The target was the Knr4/Smi1-like domain-containing protein from Kitasatospora sp. CB01950, possibly a single domain of it.

Target sequence: MEEDVGMSGAEAFLERVRRAAADSEDLRDTITPGELEAVERQLGFPLHPFLAALYTTVGNGGFGPMDGLLRLCAPELTDQDGRTGLGTTLRFRAEAGSGRRWPADVLPILAWGCGMMACVDCRSADGTVLLYEPNANEGADTSAAWFVDSPSLADWLRTWLDRCGWYEDDQADLPVWSEVADRLR

Starting minibinder: MKKIEEDSPDYERVKLIAYRLKRILKFGGLNSNKENVREALEEVEEFIKEFGEEGKEFILEYIEEKYSDEERIEAMKEVIENYEDYLQ

Folding the sequences together gives this model.
């Protein structure tokens, strides 16, 4: 009882995520602060604090909708493998050419399949979750491929926890991510 | 035989099939990114091979119940009903 008095809304939500993740057969062990730091060094930006907390206190992927969040990193896999958030980011950066770029401070966190990904805007206040939809691309230009799925990573995860609504209603098209032009420079 | 319950992995497969088809049809259609389109159609094929015509009907009923844009519903249903034609 007294212990609950000190628990913030964010801490309580994280604990709810942790309990749900514990039921996942695919849950991975958490990463260490040193591993997180090494990943952030390679990315060139820090993870959003809530996303970092997920990886360090809940698990290195394997929880969440579908097949679960991508692992952030995997020492036994190459960084270019594309099976982790780090590796996928590095692969897309290596594929960048004239007009085809990966936006600054964005980390992929889940593969929807068919080339689509959920990504977190790590610069945003609330961990905005983006949809990368490559089928919207016009040639090498990726600026048309970015949409806002949820303004908040916590709200995005809540749809999974509540077992409702994590796929968009057919009537609700996702808004274009307005920051895309500034992030692709 | 096997029932598809709302909290089951097989129900999740149906949700993902519909979601992926909606996105593909919305942005580029079946002739856009051939690898992404083939992946989506192979998931339809695998599900229907596992569950038979009852599985196909379940996907169609799910789309009709959960989606509201009539033009999109009909486009998605046409792909589900004729997926074999698109795979070849």
């Amino acid at each position: 009882m007294e212990e609950d008095v000190g628990m913030s809304g964010a801490e309580a939500f994280l604990e709810r995520v942790r309990r749900a993740a514990a039921d996942s057969e695919d849950l991975r062990d958490t990463i260490t602060p040193g591993e997180l730091e090494a990943v952030e060094r390679q990315l060139g930006f820090p993870l959003h604090p809530f996303l970092a907390a997920l990886y360090t206190t809940v698990g290195n992927g394997g929880f969440g909708p579908m097949d679960g969040l991508l692992r952030l990193c995997a020492p036994e896999l190459t960084d270019q493998d594309g099976r982790t958030g780090l590796g996928t980011t590095l692969r897309f950066r290596a594929e960048a050419g004239s007009g085809r770029r990966w936006p600054a401070d964005v980390l992929p966190i889940l593969a929807w399949g068919c080339g689509m990904m959920a990504c977190v805007d790590c610069r945003s206040a609330d961990g905005t979750v983006l949809l990368y939809e490559p089928n919207a691309n016009e040639g090498a230009d990726t600026s048309a491929a970015w949409f806002v799925d949820s303004p908040s990573l916590a709200d995005w995860l809540r749809t999974w926890l509540d077992r409702c609504g994590w796929y968009e209603d057919d009537q609700a098209d996702l808004p274009v991510w307005s920051e895309v032009a500034d992030r692709l420079r | 035989m096997k029932k598809i319950e709302e909290d089951s992995p097989d129900y999740e497969r149906v949700k993902l099939i519909a979601y992926r088809l909606k996105r593909i049809l919305k942005f580029g259609g079946l002739n856009s990114n051939k690898e992404n389109v083939r992946e989506a159609l192979e998931e339809v094929e695998e599900f229907i091979k596992e569950f038979g015509e009852e599985g196909k009907e379940f996907i169609l009923e799910y789309i009709e119940e959960k989606y509201s844009d009539e033009e999109r519903i009909e486009a998605m249903k046409e792909v589900i009903e004729n997926y074999e034609d698109y795979l070849q």

All structures and binding effects described here came from computation, and none was measured.

## Variant 1: D7S

Asp7, in a loop of the binder, formed a salt bridge with the target's Arg163. In the model, D7S appeared to leave binding no better or worse than in the starting design. Serine made no lasting contact with the target, which suggested that this ion pair contributed little. Asp7 stayed.

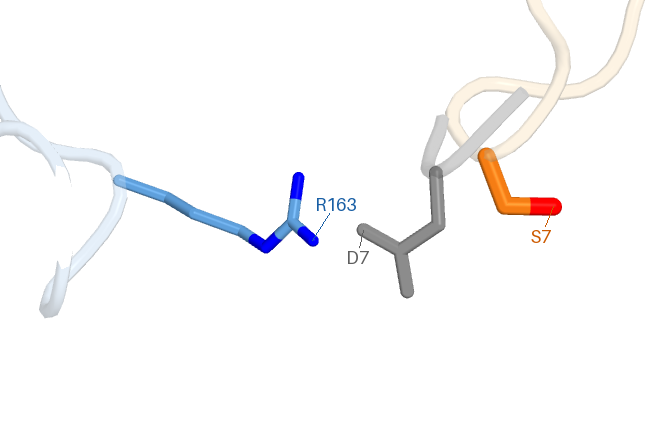
D7S beside target Arg163, with the old side chain in gray, the new one in orange and the target in blue. Here and below, any dashes link polar atoms that lie close in one sampled model; a bond that most other predictions lack is treated as absent in the text.

## Variant 2: K26R

Lys26, on the binder's first helix, lay against the target's Asp173 and paired with its charge. K26R presumably made a binder on par with the working design. Arginine kept both the packing and the salt bridge, so either positive side chain seemed to serve. Lys26 was retained.

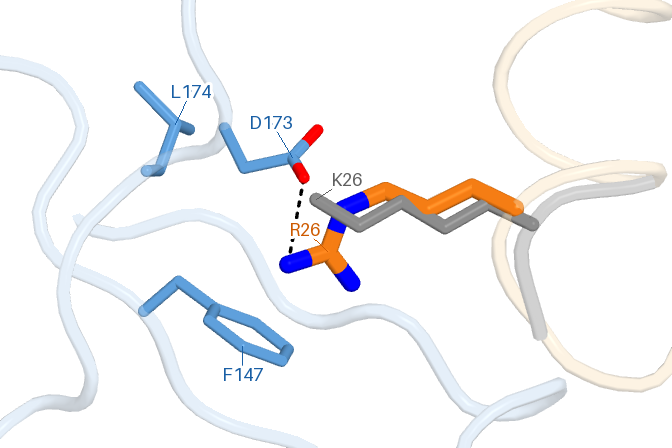
K26R with target Phe147, Asp173 and Leu174.

## Variant 3: N36L

Asn36, on the binder's second helix, rested against the target's Cys114 and hydrogen-bonded to its backbone and to Asn135. Given N36L, predicted binding stayed level. Leucine gave up the hydrogen bonds but touched target Cys114, Pro134 and Asn135, and the wider packing may have offset the loss. The change was not kept.

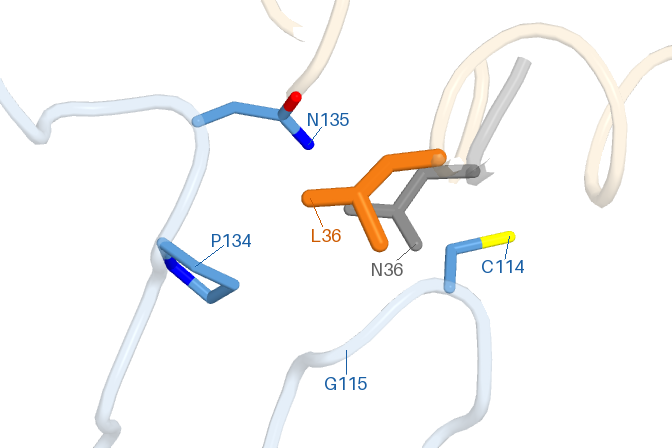
N36L with target Cys114, Gly115, Pro134 and Asn135.

## Variant 4: I24V

Ile24, on the binder's first helix, leaned on the target's Cys114. The prediction for I24V showed no change from the working design. The shorter valine lost that contact and only grazed target Asn135, so isoleucine's extra reach probably mattered little. Ile24 remained.

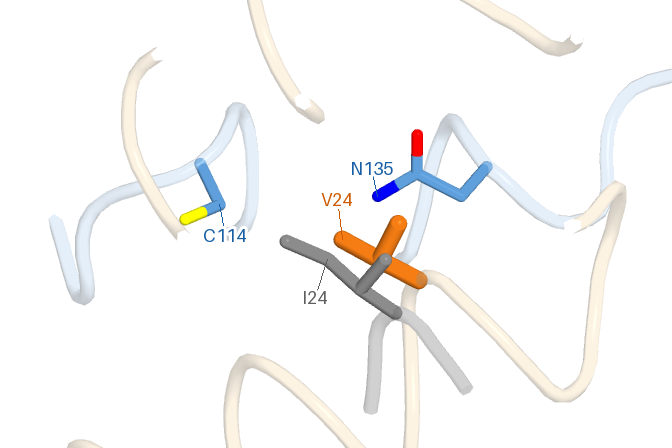
I24V with target Cys114 and Asn135.

## Variant 5: Y19F

Tyr19, on the binder's first helix, sat against the target's Trp112, Met116 and Tyr167. Y19F was predicted to be favorable for binding and became the working design.

Phenylalanine kept those neighbors and added target Trp166. Elsewhere, binder Arg23 settled against target Glu133, and binder Lys66 against target Asp169. The tyrosine hydroxyl had shown no hydrogen bond to the target, so removing it likely spared the cost of burying a polar group among aromatic and methionine side chains.

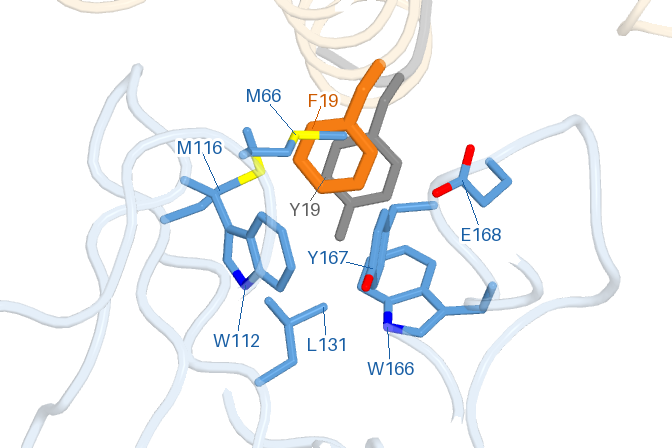
Y19F among target Met66, Trp112, Met116, Leu131, Trp166, Tyr167 and Glu168.

## Variant 6: V44I

Val44, on the binder's second helix, had no persistent contact with the target. In the model, V44I appeared neither to help nor to harm binding, and it was set aside. Isoleucine also stayed clear of the target. The packing newly gained by binder Arg23 and Lys66 disappeared at no evident cost, suggesting that it was incidental.

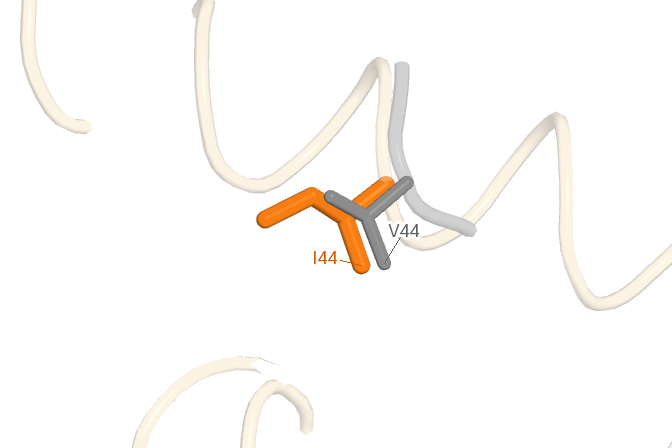
V44I, with no target residue near enough to draw.

## Variant 7: R20L

Arg20, on the binder's first helix, hydrogen-bonded to the backbone of the target's Trp112 and lay along Cys114 and Met116. R20L presumably made the binder inferior to the working design, and it was dropped.

Leucine touched target Gly113 and Cys114 but lost Met116, and binder Arg23 no longer packed against target Glu133. A hydrocarbon side chain cannot donate a hydrogen bond, so losing the link to the Trp112 backbone was a likely cause.

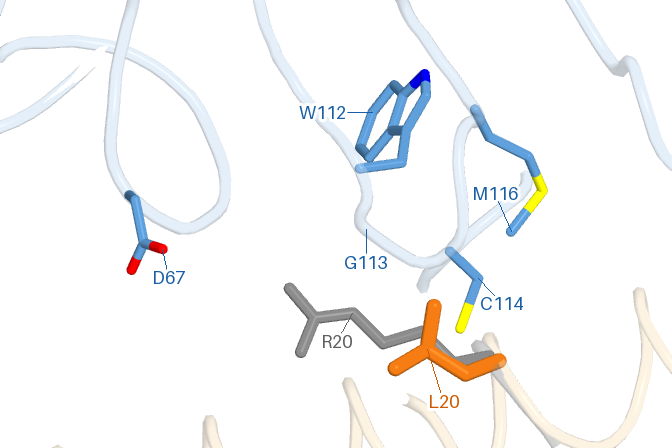
R20L with target Asp67, Trp112, Gly113, Cys114 and Met116.

## Variant 8: K15M

In the working design, Lys15 on the binder's first helix packed and formed a salt bridge with the target's Glu168, while sitting near the like-charged Arg163. With K15M, computed binding held steady.

Methionine lay against target Met66 and Glu168, and binder Asn36 gained packing with target Asn135. Removing the charge took away an attraction and a repulsion together, and these may have roughly cancelled. Lys15 stayed.

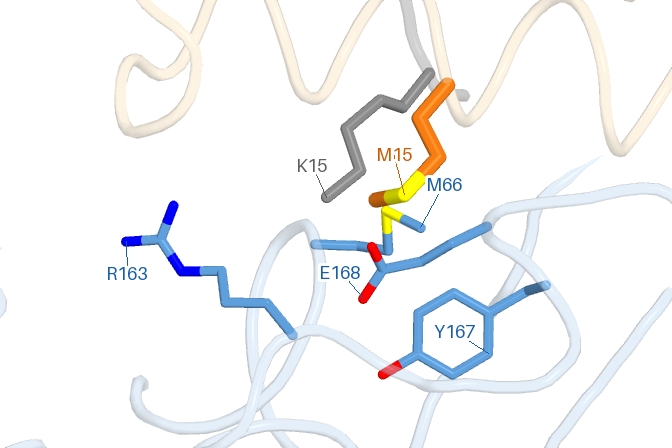
K15M with target Met66, Arg163, Tyr167 and Glu168.

## Variant 9: R23H

Arg23, on the binder's first helix, touched the target's Met116, Glu133 and Trp166 and made a salt bridge with Glu133. R23H registered no predicted difference from the working design and was not adopted.

Histidine kept Met116 and Trp166 but lost Glu133. Binder Asn36 again met target Asn135, while binder Lys66 and Tyr67 came away from target Asp169. The salt bridge seemed to offer little net benefit, perhaps because charged groups are costly to strip of water beside nonpolar residues.

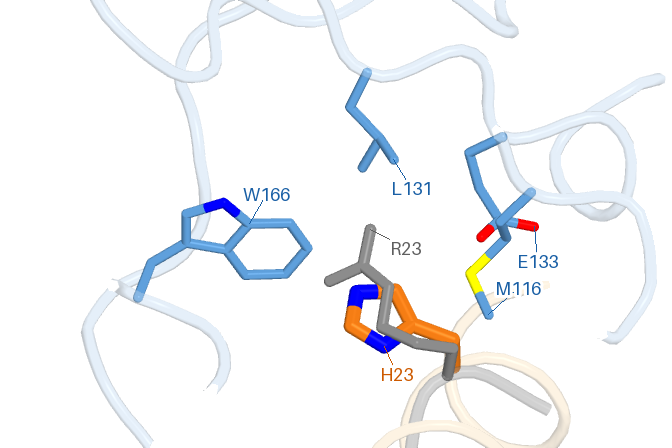
R23H with target Met116, Leu131, Glu133 and Trp166.

## Variant 10: R20A

R20A cut back the binder arginine that bonded to the target's Trp112 backbone and covered Cys114 and Met116. It was predicted to be highly unfavorable for binding and was discarded. The binder could not be placed reliably on the target, so there were no new contacts to read. Alanine probably forfeited both the hydrogen bond and the packing that leucine had partly preserved.

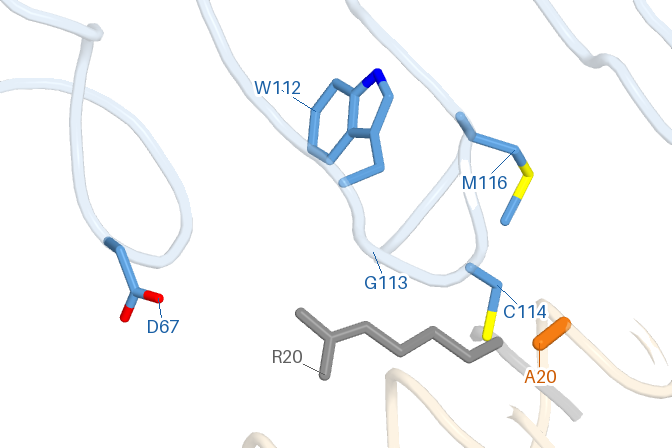
R20A with target Asp67, Trp112, Gly113, Cys114 and Met116.

## Variant 11: R20E

R20E reversed the charge of the same binder residue, which contacted target Trp112, Cys114 and Met116. In the model, it appeared to leave the binder far worse at binding than the working design, and Arg20 stayed.

Again no trustworthy bound arrangement emerged. A carboxylate cannot donate to a backbone carbonyl and might have been repelled by the target's nearby Asp67, although alanine's result showed that repulsion was not needed for a large predicted loss.

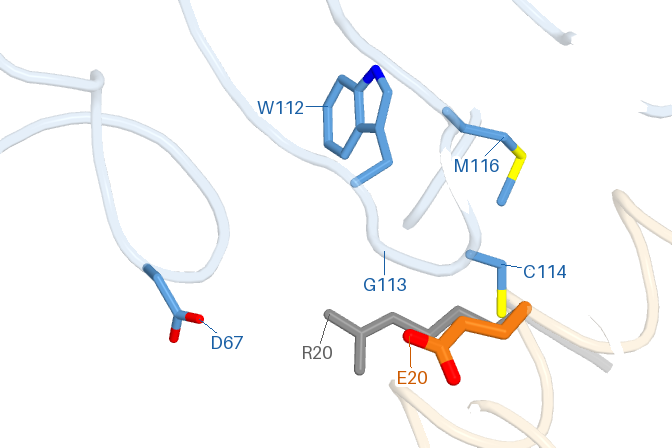
R20E with target Asp67, Trp112, Gly113, Cys114 and Met116.

## Variant 12: N33H

Asn33, in the loop between the binder's first and second helices, only brushed the target's Asn135. N33H presumably made a superior binder, and it joined Y19F in the working design.

Histidine lay against target Asn135 and hydrogen-bonded to the backbone at Asn135 and Asn137. Binder Asn36 also gained packing with Asn135, while the Arg23 packing with target Glu133 and the Lys66 contact with target Asp169 lapsed. The larger imidazole ring likely reached backbone groups that asparagine had left unused.

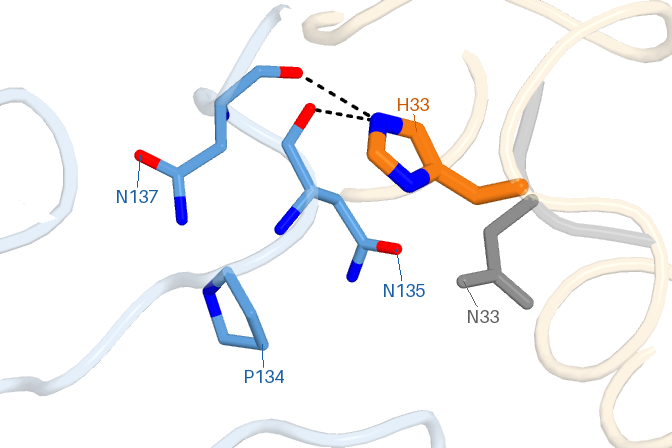
N33H with target Pro134, Asn135 and Asn137.

## Variant 13: R20K

In the updated working design, binder Arg20 still bonded to the target's Trp112 backbone and touched Cys114. Given R20K, expected binding dropped, and the change was rejected.

Lysine, like leucine, met target Gly113 and Cys114 without making the hydrogen bond, and binder Tyr67 lost target Asp169. Positive charge alone was apparently insufficient. Taken together, the substitutions here pointed to a need for arginine's reach and hydrogen-bonding geometry.

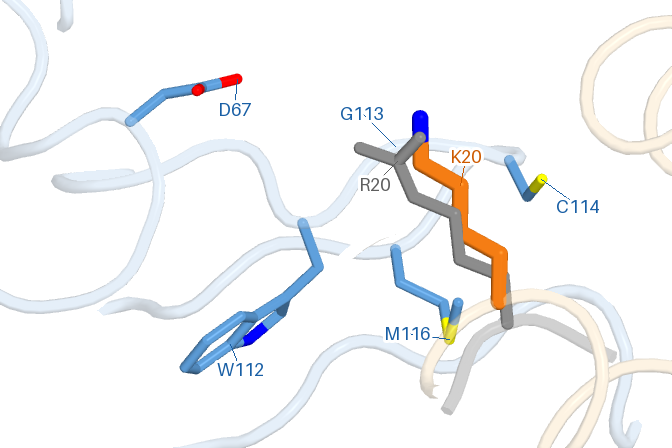
R20K with target Asp67, Trp112, Gly113, Cys114 and Met116.

## Variant 14: R23Q

Binder Arg23 now rested on the target's Met116 and Trp166 and kept its salt bridge with Glu133. The prediction for R23Q was an improvement on the working design, so it was carried forward.

Glutamine preserved the packing and replaced the salt bridge with a hydrogen bond to Glu133. Nearby, binder Arg20 regained target Met116, binder Phe27 met target Phe147, and binder Gly28 formed a backbone-to-backbone hydrogen bond with target Asn135. Glutamine may have let the helix seat more closely than arginine did, while still engaging Glu133, which histidine had missed.

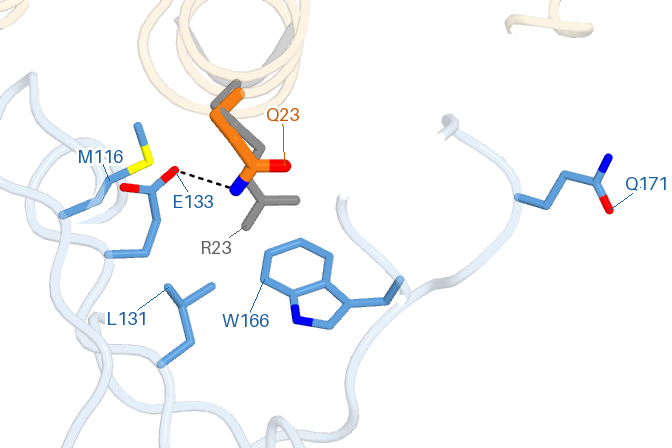
R23Q with target Met116, Leu131, Glu133, Trp166 and Gln171.

## Variant 15: E46A

Glu46, on the binder's second helix, made no sustained contact with the target. E46A was computed to be neutral for binding and was not kept. Alanine made no contact either, which likely explained the lack of effect.

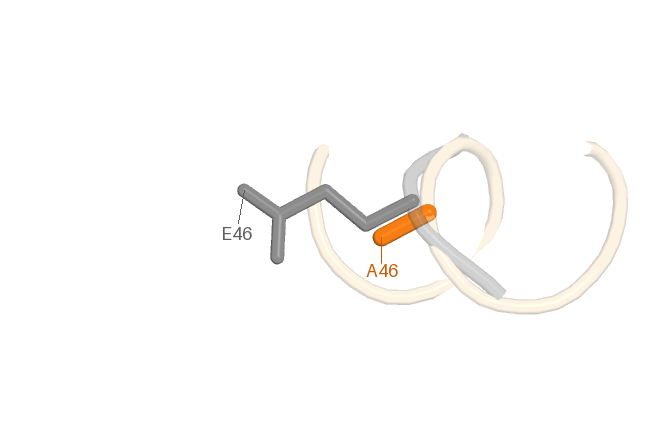
E46A, with no target residue within drawing range.

## The final design

The best design overall carried Y19F/R23Q/N33H. It was predicted to bind far better than the starting design, with a confidently modelled interface.

Final sequence: MKKIEEDSPDYERVKLIAFRLKQILKFGGLNSHKENVREALEEVEEFIKEFGEEGKEFILEYIEEKYSDEERIEAMKEVIENYEDYLQ

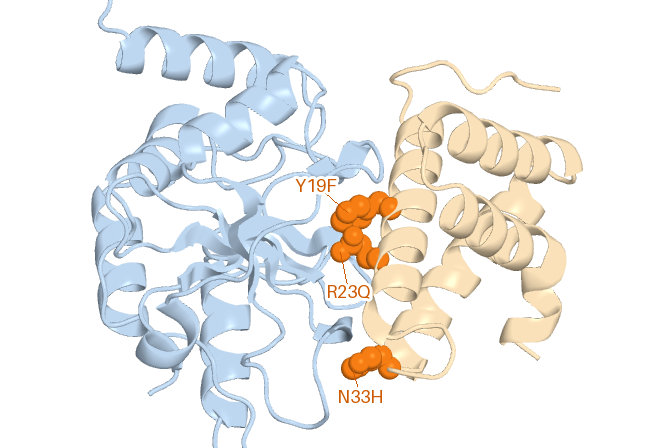
The final complex, with the target in pale blue, the binder in pale orange and the changed side chains as orange spheres.

## What the predictions favored

The binder's first helix carried the core of the interface. The predictions favored arginine at position 20, bonded to the target's Trp112 backbone, and a nonpolar aromatic ring at 19, against target Met66, Trp112, Met116, Trp166 and Tyr167. They preferred glutamine's neutral amide at binder position 23, facing target Glu133, and histidine at 33, reaching the target backbone at Asn135 and Asn137.

Binder Phe27 lay against target Glu133, Asn135, Ala136 and Phe147, Glu39 bonded to the target's Cys114 backbone, and the backbone of binder Ser68 and Asp69 held target Asp170. These positions were never varied, so their importance remained untested. The changes tried at binder positions 7, 15, 24, 26, 36, 44 and 46 made no appreciable predicted difference.

Above all, the predictions argued against replacing binder Arg20, even with lysine, and especially with alanine or glutamate. They also disfavored a hydroxyl on the ring at position 19, and gave no reason to protect the salt bridges at 7, 15 or 23 for their own sake.